The binder covers a patch on UPF0235 protein RF_1332 where two helical stretches and their adjoining loops lie side by side. One side of the patch is rich in lysine and arginine, while the other presents a tyrosine and aliphatic side chains bordered by aspartates. All structures here are computed, and every effect on binding is a model's estimate rather than a measurement.

Target sequence: MNKFYNYNSSSHQVLLNLKVKPNSKQNLISDFVIINNIPYLKLSIKATPEQGKANEEIINYLAKEWKLSRKDIEIIKGHTNSLKTILIKNIDEDYLNLIINSYIK

Starting binder, a 90-residue miniprotein: GEDELEDEDEDEEEFWEARANQSLHRVYEKYGGSKAKTVKDAIKAAIKAYKIVKKETGLPASVLKLFMVHIVKYPNPEFAKEVAKALKKQ

Co-folded model of the target and the binder:
């Protein structure tokens, strides 16, 4: 059922796709959008698109919002692209599911 | 920074807090948690989870109470205020 992310139960890690809009009025996670059959979680970030600032704010915001450690969140693809992939380590699948389901409906 | 994050840190504390948060969720669900139909049932499960994880981890009560309210908000944002009030009394 959880087609919105790719969870590895043996390593307790997940790959999650984001579509990021910088220069927004507020930091906000909204819902998923499907691009080329891949679900992306939409994320607005106040930081300017200058490299480093938006990416750092993404990690800080998600860690704070989801009560995760910043060191367990890494942008692994799309550092300079609005379409990004993050790796989250050390996360229980049931907790991840709790978080993600809150953005589907 | 240069820095502080690698050495001593609050990184390890943040890691243990994140683990405790997930333990709170796990215990909360064990006692009915997200399936709670009433705020009274959610309070009962939240207090149970708080007490168990507090005993197991020794983390500050204020941290665990905030995390527990955060967990409740995901499925039942309407229960969060009453759960917070009940936990404050603990």
């Amino acid at each position: 059922m959880n087609k919105f992310y790719n969870y590895n139960s043996s390593s307790h890690q997940v790959l999650l796709n984001l579509k990021v809009k910088p220069n927004s009025k507020q930091n906000l996670i909204s819902d998923f959008v499907i691009i080329n059959n891949i679900p992306y979680l939409k994320l607005s970030i106040k930081a300017t698109p200058e490299q480093g600032k938006a990416n750092e704010e993404i990690i800080n915001y998600l860690a704070k919002e989801w009560k995760l450690s910043r060191k367990d969140i890494e942008i692994i693809k799309g550092h300079t692209n609005s379409l990004k992939t993050i790796l989250i380590k050390n996360i229980d699948e049931d907790y991840l599911n709790l978080i993600i389901n809150s953005y589907i409906k | 920074g240069e820095d502080e994050l690698e050495d001593e840190d609050e990184d390890e504390e943040e890691f243990w807090e994140a683990r405790a948060n997930q333990s709170l969720h796990r215990v909360y669900e064990k006692y009915g948690g997200s399936k709670a139909k009433t705020v009274k049932d959610a309070i009962k499960a939240a207090i149970k989870a708080y007490k168990i994880v507090k005993k197991e981890t020794g983390l500050p009560a204020s941290v665990l109470k905030l995390f527990m309210v955060h967990i409740v908000k995901y499925p039942n944002p309407e229960f969060a205020k009453e759960v917070a009030k009940a936990l404050k009394k603990q």

The binder's first helix runs from the target's Ser69, Arg70 and Lys71, past the loop at Asn90 to Asp92, to Tyr95 and Leu98. Its third helix lies against the target's Glu65, Lys67, Leu98, Ile99 and Ser102. Each candidate is made from the current lead and compared with it, beginning with this starting design.

## Candidate 1: Q22S + H25M

Q22S + H25M makes the design far less likely to bind, by the model, and is set aside. In the binder's first helix, Gln22 hydrogen-bonds to the target backbone at Asn90 and Asp92, while His25 rests against the target's Asp94, Tyr95 and Leu98. With both replaced, the model finds no reliable binding arrangement. Serine may be too short to reach the loop, and methionine lacks histidine's flat, polar ring, but their effects cannot be separated here.

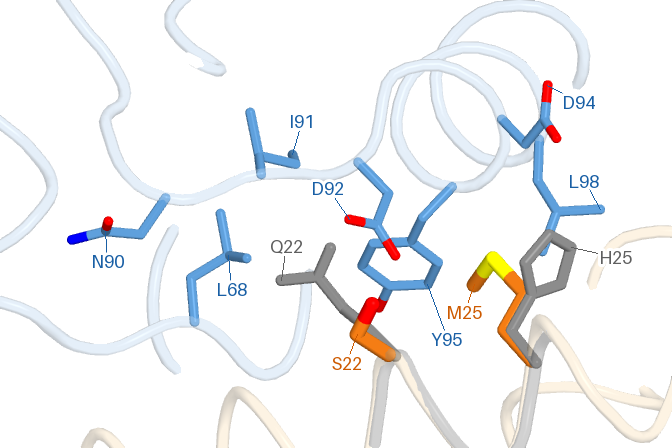
Q22S + H25M is overlaid on the lead's pose, with old side chains in gray, new ones in orange and target residues, including Asn90, Asp92, Tyr95 and Leu98, in blue. Here and below, any dashes link polar atoms that lie close in one sampled model; the text goes by what most predictions agree on, which may be fewer bonds.

## Candidate 2: D11E + A18L

D11E + A18L is strongly disfavored by the calculation. In the current lead's first helix, Asp11 forms a salt bridge with the target's Lys71, and Ala18 sits against the target's Leu68. The candidate cannot be placed with confidence. Since glutamate keeps the charge, crowding by the larger leucine is a plausible cause, though neither replacement is tested alone.

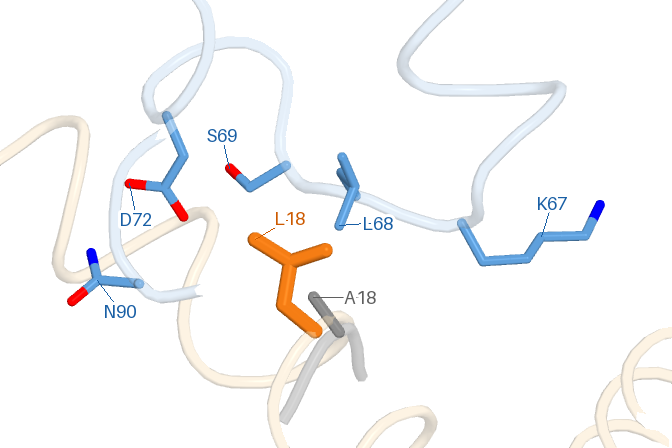
A18L is overlaid on the lead's pose near the target's Lys67, Leu68 and Ser69.

## Candidate 3: F67W + H70Y

F67W + H70Y is predicted to diminish binding sharply. Both original residues project from the binder's third helix onto the target's Lys67, and His70 also hydrogen-bonds to the target backbone at Glu65. No convincing complex forms with the larger rings, so one or both may exceed the available space.

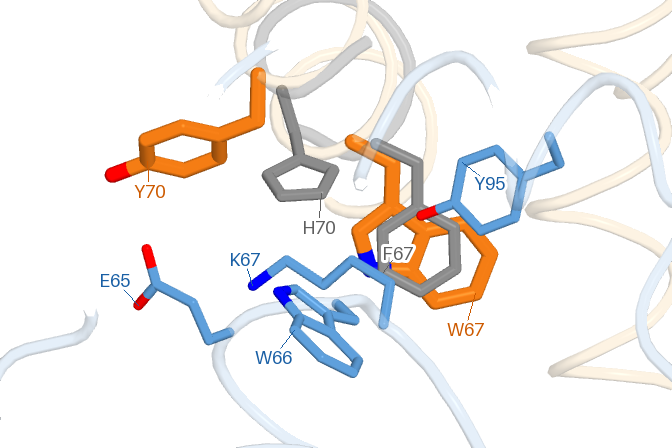
F67W + H70Y is overlaid on the lead's pose beside the target's Glu65, Trp66, Lys67 and Tyr95.

## Candidate 4: H25Q

With H25Q alone, the design is much less likely to bind, by the model. The binder's His25 lies across the target's Asp94, Tyr95 and Leu98, whereas the glutamine version has no dependable placement. Glutamine can mimic some of histidine's hydrogen bonding, which suggests that the ring's shape is what suits this site.

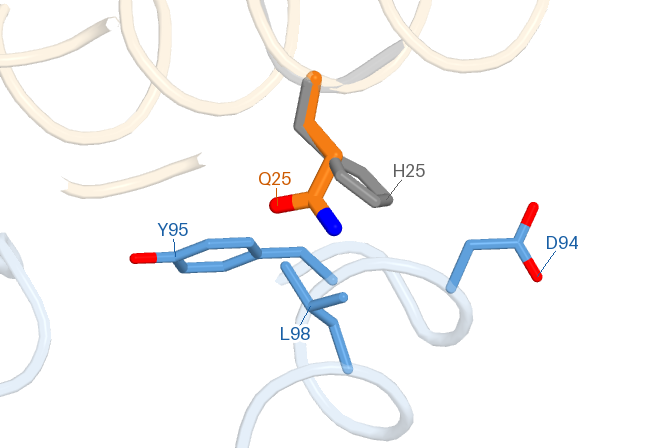
H25Q is overlaid on the lead's pose against the target's Asp94, Tyr95 and Leu98.

## Candidate 5: F15A

F15A is favored by the calculation, and this candidate becomes the current lead. Phe15, in the binder's first helix, only grazes the target's Ser69 and Asn90, and alanine makes similarly faint contact with Ser69 and Lys71. These contacts do not explain the gain. Possibly it helps to exchange a bulky, poorly buried ring for a small residue that readily forms helices.

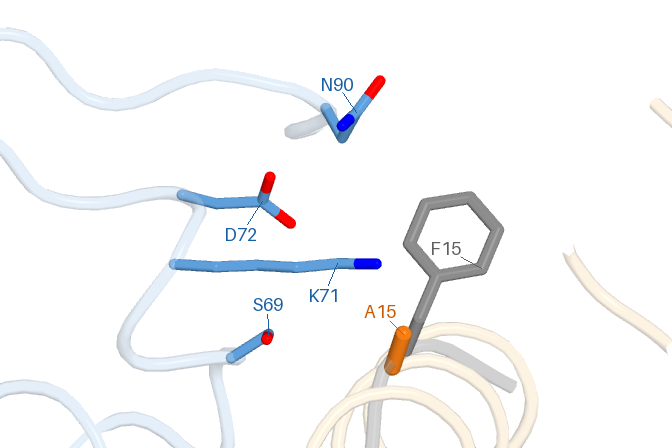
F15A is shown near the target's Ser69, Lys71, Asp72 and Asn90.

## Candidate 6: H70M

H70M is predicted to diminish binding greatly, so the lead keeps its histidine. That residue contacts the target's Lys67 and bonds to the backbone of Glu65, but with methionine the model cannot settle on a complex. A flexible, nonpolar chain cannot donate a hydrogen bond and probably fits differently from the ring.

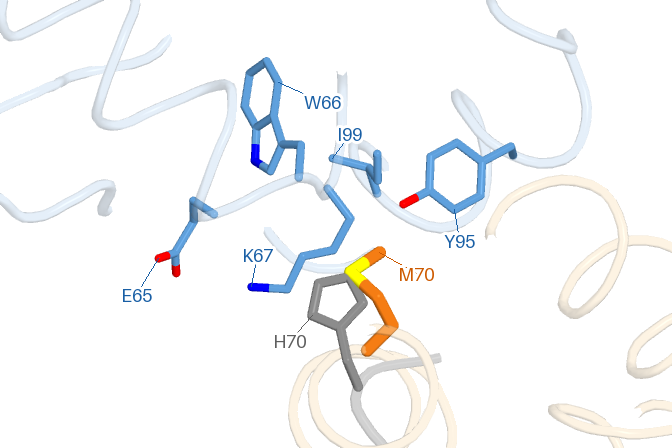
H70M is shown with the target's Glu65, Trp66, Lys67 and Tyr95.

## Candidate 7: E10Q + P75V

E10Q + P75V leaves predicted binding essentially unchanged and is not carried forward. Position 10 in the binder's first helix makes no lasting target contact with either side chain. In the loop after the third helix, valine touches the target's Leu98 as Pro75 does. Nearby, the binder's His70 shifts its hydrogen bond from the target's Glu65 backbone to Tyr95, and the binder's Ile71 gains contact with that tyrosine. The two arrangements appear about equally acceptable.

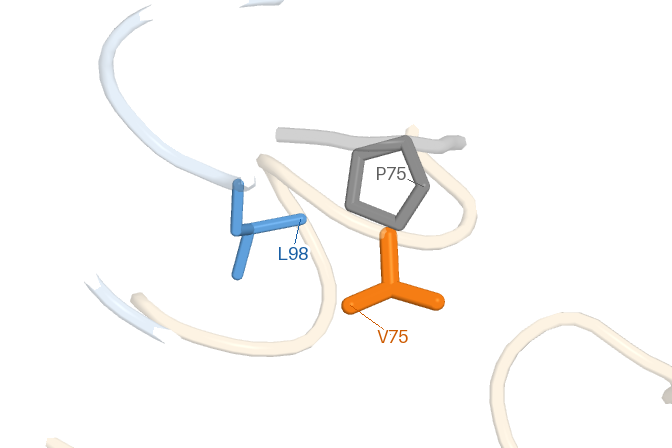
P75V is shown beside the target's Leu98.

## Candidate 8: E10D + A15N

E10D + A15N is heavily disfavored by the calculation. In the lead, Glu10 has no persistent partner and Ala15 only brushes the target's Ser69 and Lys71, yet the candidate yields no trustworthy complex. Direct contacts offer little explanation. Aspartate and asparagine both form helices less readily than the residues they replace, so the binder's first helix may be destabilized.

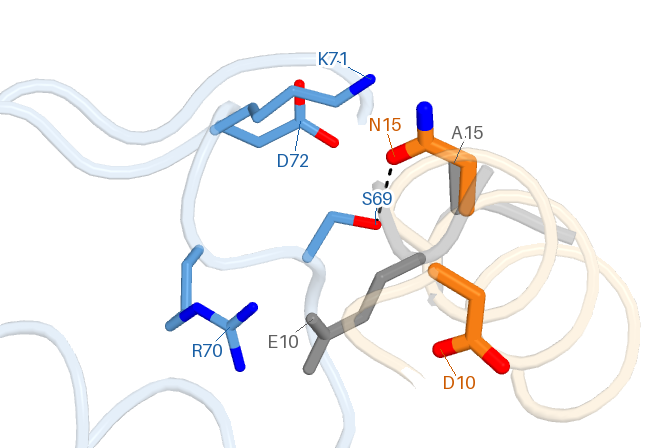
E10D + A15N is shown with the target's Ser69, Arg70, Lys71 and Asp72.

## Candidate 9: E14D

E14D makes the design less likely to bind, by the model. From the binder's first helix, Glu14 lies against the target's Ser69 and Arg70, forming both a salt bridge to the arginine and a hydrogen bond to its backbone. Aspartate keeps the salt bridge and the Ser69 contact but loses the backbone bond and the packing against Arg70. Being one methylene shorter, it apparently supplies the charge without the reach.

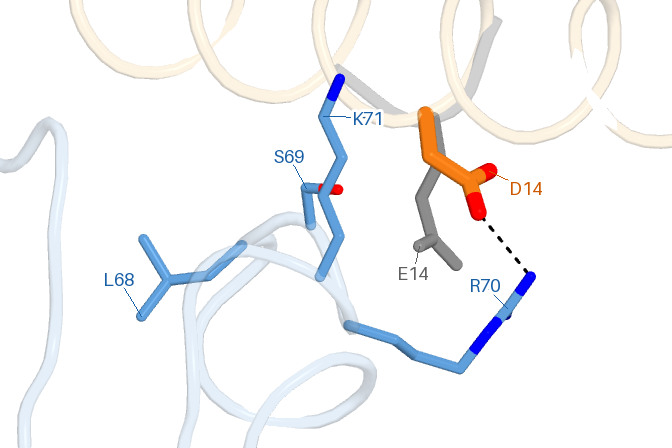
E14D is shown beside the target's Ser69, Arg70 and Lys71.

## Candidate 10: L5D + Y74L

L5D + Y74L is predicted to boost binding, and both replacements join F15A in the current lead. On the binder's third helix, Tyr74 meets the target's Leu98, Ile99 and Ser102, and leucine retains the contacts with Leu98 and Ile99. The binder's His70 also trades its bond to the target's Glu65 backbone for one to Tyr95, a switch that accompanies no gain in candidate 7.

Position 5, early in the binder's first helix, has no stable target contact before or after. A compact leucine may suit the target's aliphatic patch, or aspartate may stabilize the start of the helix, so the credit belongs to the pair.

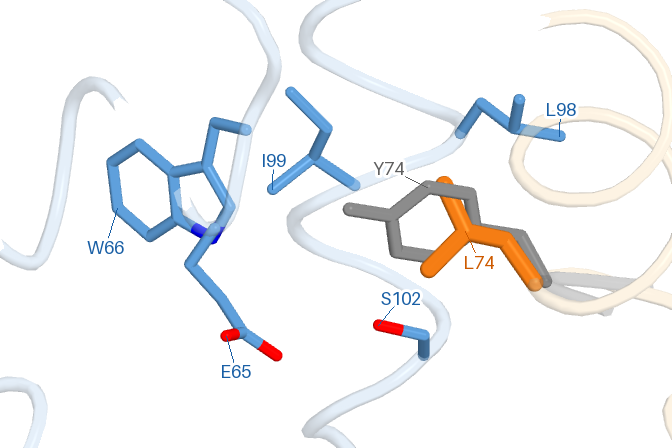
Y74L is shown among the target's Trp66, Leu98, Ile99 and Ser102.

## Candidate 11: E14T

With E14T, the design is far less likely to bind, by the model. Threonine still touches the target's Ser69, but loses Glu14's hydrogen bond to it and all of that residue's interactions with Arg70. The binder's Glu10 and Asp11 form salt bridges to the arginine instead, evidently without compensating. Together with the milder loss for E14D, this suggests that both charge and length matter at position 14.

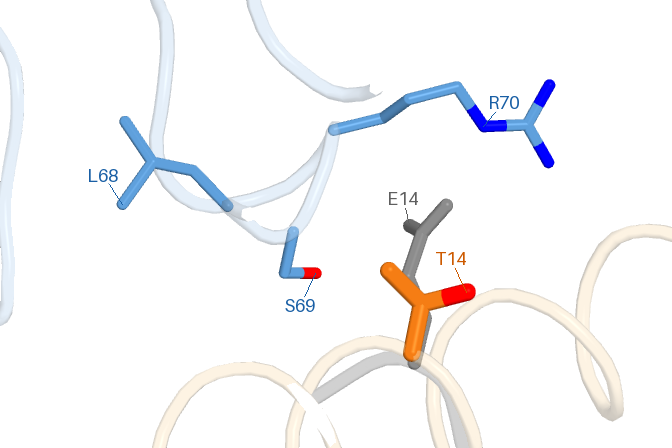
E14T is shown with the target's Leu68, Ser69 and Arg70.

## Candidate 12: L66D

L66D is favored by the calculation and is added to the current lead. Neither leucine nor aspartate at this position in the binder's third helix makes sustained contact with the target, so contacts leave the result unexplained. An indirect effect on the helix, or long-range attraction to the target's basic residues, is possible.

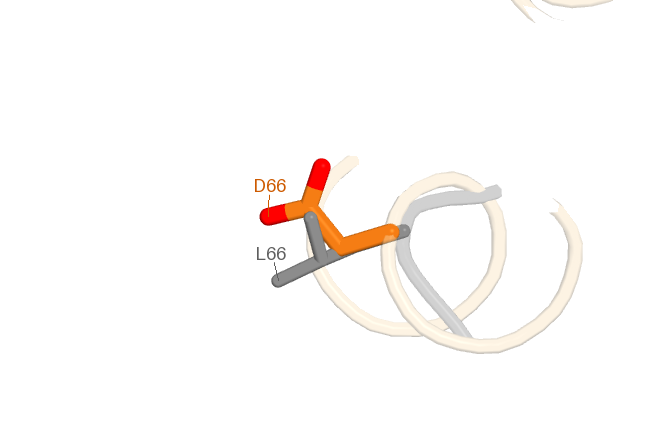
L66D is shown on the binder, with no target residue close enough to be drawn.

## Candidate 13: H70E

H70E is predicted to diminish binding and is not kept. In the current lead, His70 nestles against the target's Trp66 and Lys67 and hydrogen-bonds to Tyr95. Glutamate maintains none of these contacts, and the binder's Leu74 also loses touch with the target's Ile99. A nearby lysine does not guarantee a salt bridge, and this site seems to prefer a compact ring that can hydrogen-bond.

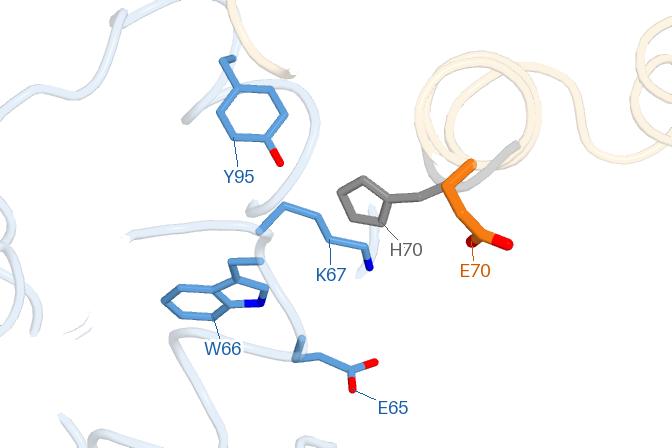
H70E is shown near the target's Glu65, Trp66, Lys67 and Tyr95.

## Candidate 14: Q22W

Q22W is strongly disfavored by the calculation. The binder's Gln22 bonds to the target backbone at Asn90 and Asp92 while fitting against Ile91 and Tyr95. With tryptophan, no reliable placement emerges. Glutamine's amide can both donate and accept hydrogen bonds, a pattern that the indole cannot reproduce, and the large ring probably crowds the loop.

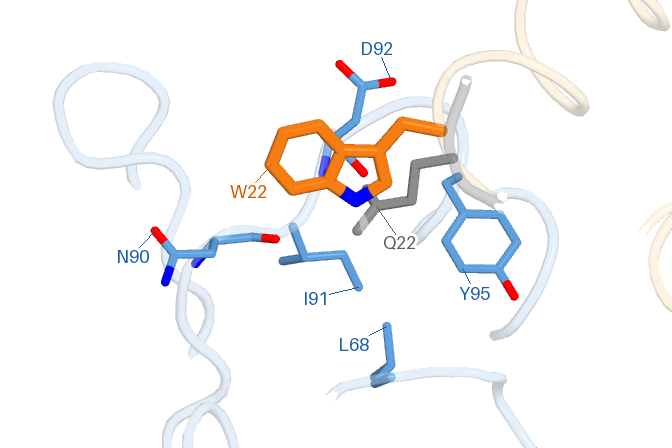
Q22W is shown beside the target's Asn90, Ile91, Asp92 and Tyr95.

## Candidate 15: L74N

L74N leaves the design much less likely to bind, by the model. In the current lead, Leu74 spans the target's Leu98, Ile99 and Ser102, whereas asparagine reaches only Leu98. The two side chains are broadly similar in shape, so polarity is the likely problem. Both leucine and the original tyrosine offer this patch a nonpolar surface that asparagine lacks.

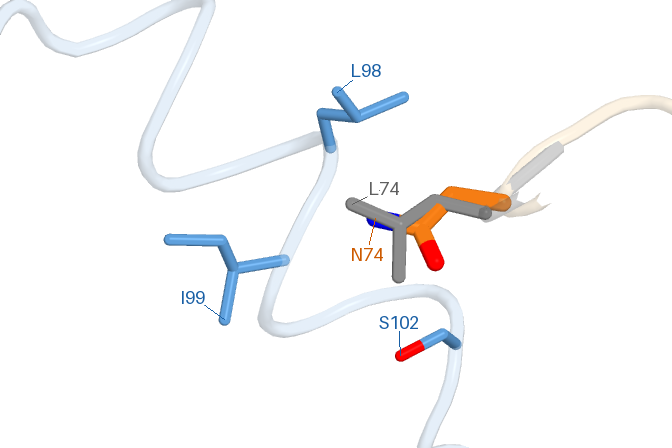
L74N is shown against the target's Leu98, Ile99 and Ser102.

## Candidate 16: E29Q

E29Q is about neutral in the calculation, and the current lead stands. Glu29, in the binder's first helix, has only glancing contact with the target's Leu98, and glutamine just skims Asp94. The charge at this peripheral position seems to matter little.

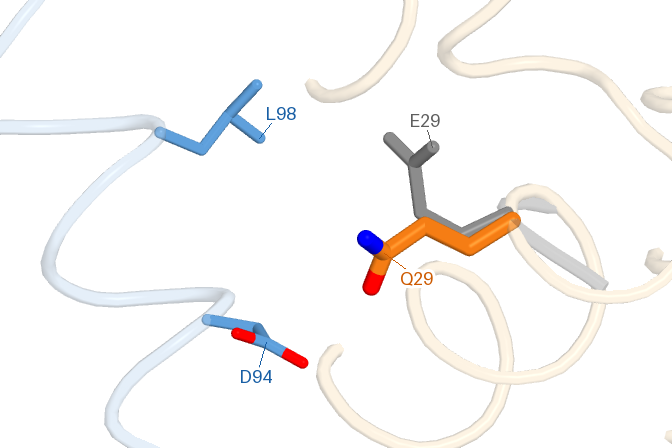
E29Q is shown near the target's Asp94 and Leu98.

## Candidate 17: I71W

I71W is predicted to diminish binding severely. Ile71, in the binder's third helix, makes only marginal contact with the target's Leu98, yet the tryptophan version cannot be confidently positioned. Light contact need not mean spare room, and a large ring here may disturb the binder's neighboring His70 and Leu74 or its own helix packing.

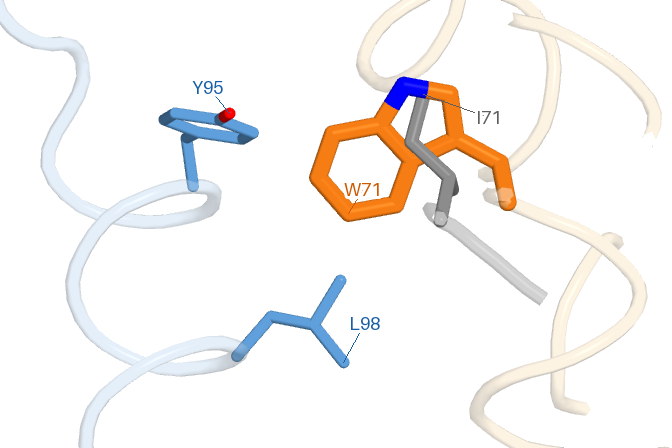
I71W is shown with the target's Tyr95 and Leu98.

## Candidate 18: Q22T + P75L

Q22T + P75L is heavily disfavored by the calculation. In the lead, Gln22 bonds to the target backbone at Asn90 and Asp92, and Pro75 rests on the target's Leu98. The candidate gives no credible complex. Short, branched threonine is the likelier cause, since every candidate lacking Gln22 fares poorly and position 75 tolerates valine in candidate 7, but leucine could also contribute.

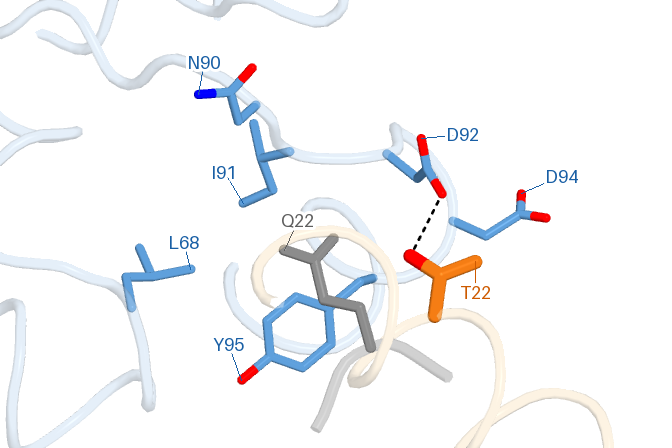
Q22T is shown beside the target's Asn90, Ile91, Asp92 and Tyr95.

## What the target asks of a binder

The best design overall is candidate 12, which carries L5D + F15A + L66D + Y74L. By the model, it is far more likely to bind than the starting design, and its interface is predicted with confidence.

Final sequence: GEDEDEDEDEDEEEAWEARANQSLHRVYEKYGGSKAKTVKDAIKAAIKAYKIVKKETGLPASVLKDFMVHIVKLPNPEFAKEVAKALKKQ

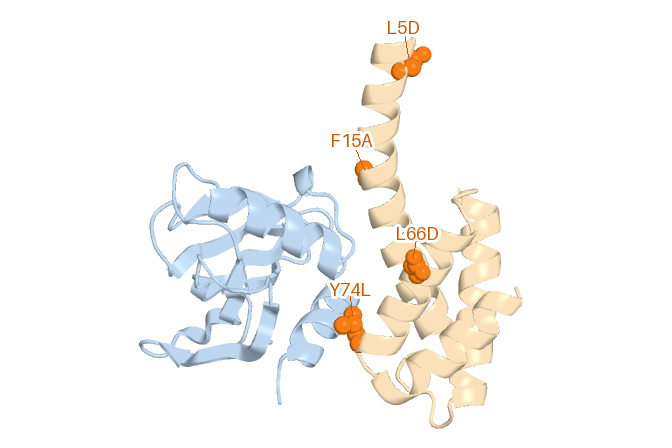
The whole final complex is shown with the target in pale blue, the binder in pale orange and the side chains that differ from the start as orange spheres.

On the binder's first helix, the predictions favor polar side chains of specific length and shape. Glutamate at 14 reaches both the charge and the backbone of the target's Arg70, glutamine at 22 bonds to the target backbone at Asn90 and Asp92, and histidine at 25 covers the target's Asp94, Tyr95 and Leu98. Between them, the binder's small Ala18 meets the target's Leu68, and its Asn21, never varied here, bonds to the target's Tyr95.

On the third helix, they favor histidine at 70, beside the target's Trp66, Lys67 and Tyr95, and a hydrophobic residue such as leucine at 74, against the target's Leu98 and Ile99. The binder's Phe67 and Pro75 flank these contacts. Outside the main interface, alanine at 15 and aspartate at 66 are each preferred, while aspartate at 5 is supported only together with Leu74.

The calculations argue against shortening or neutralizing the binder's Glu14, replacing Gln22 or either interface histidine, and placing a small polar residue at 74. They also disfavor a bulky ring at 71 and, on the weaker evidence of paired replacements, larger side chains at 18 and 67 and poor helix formers at 10 and 15.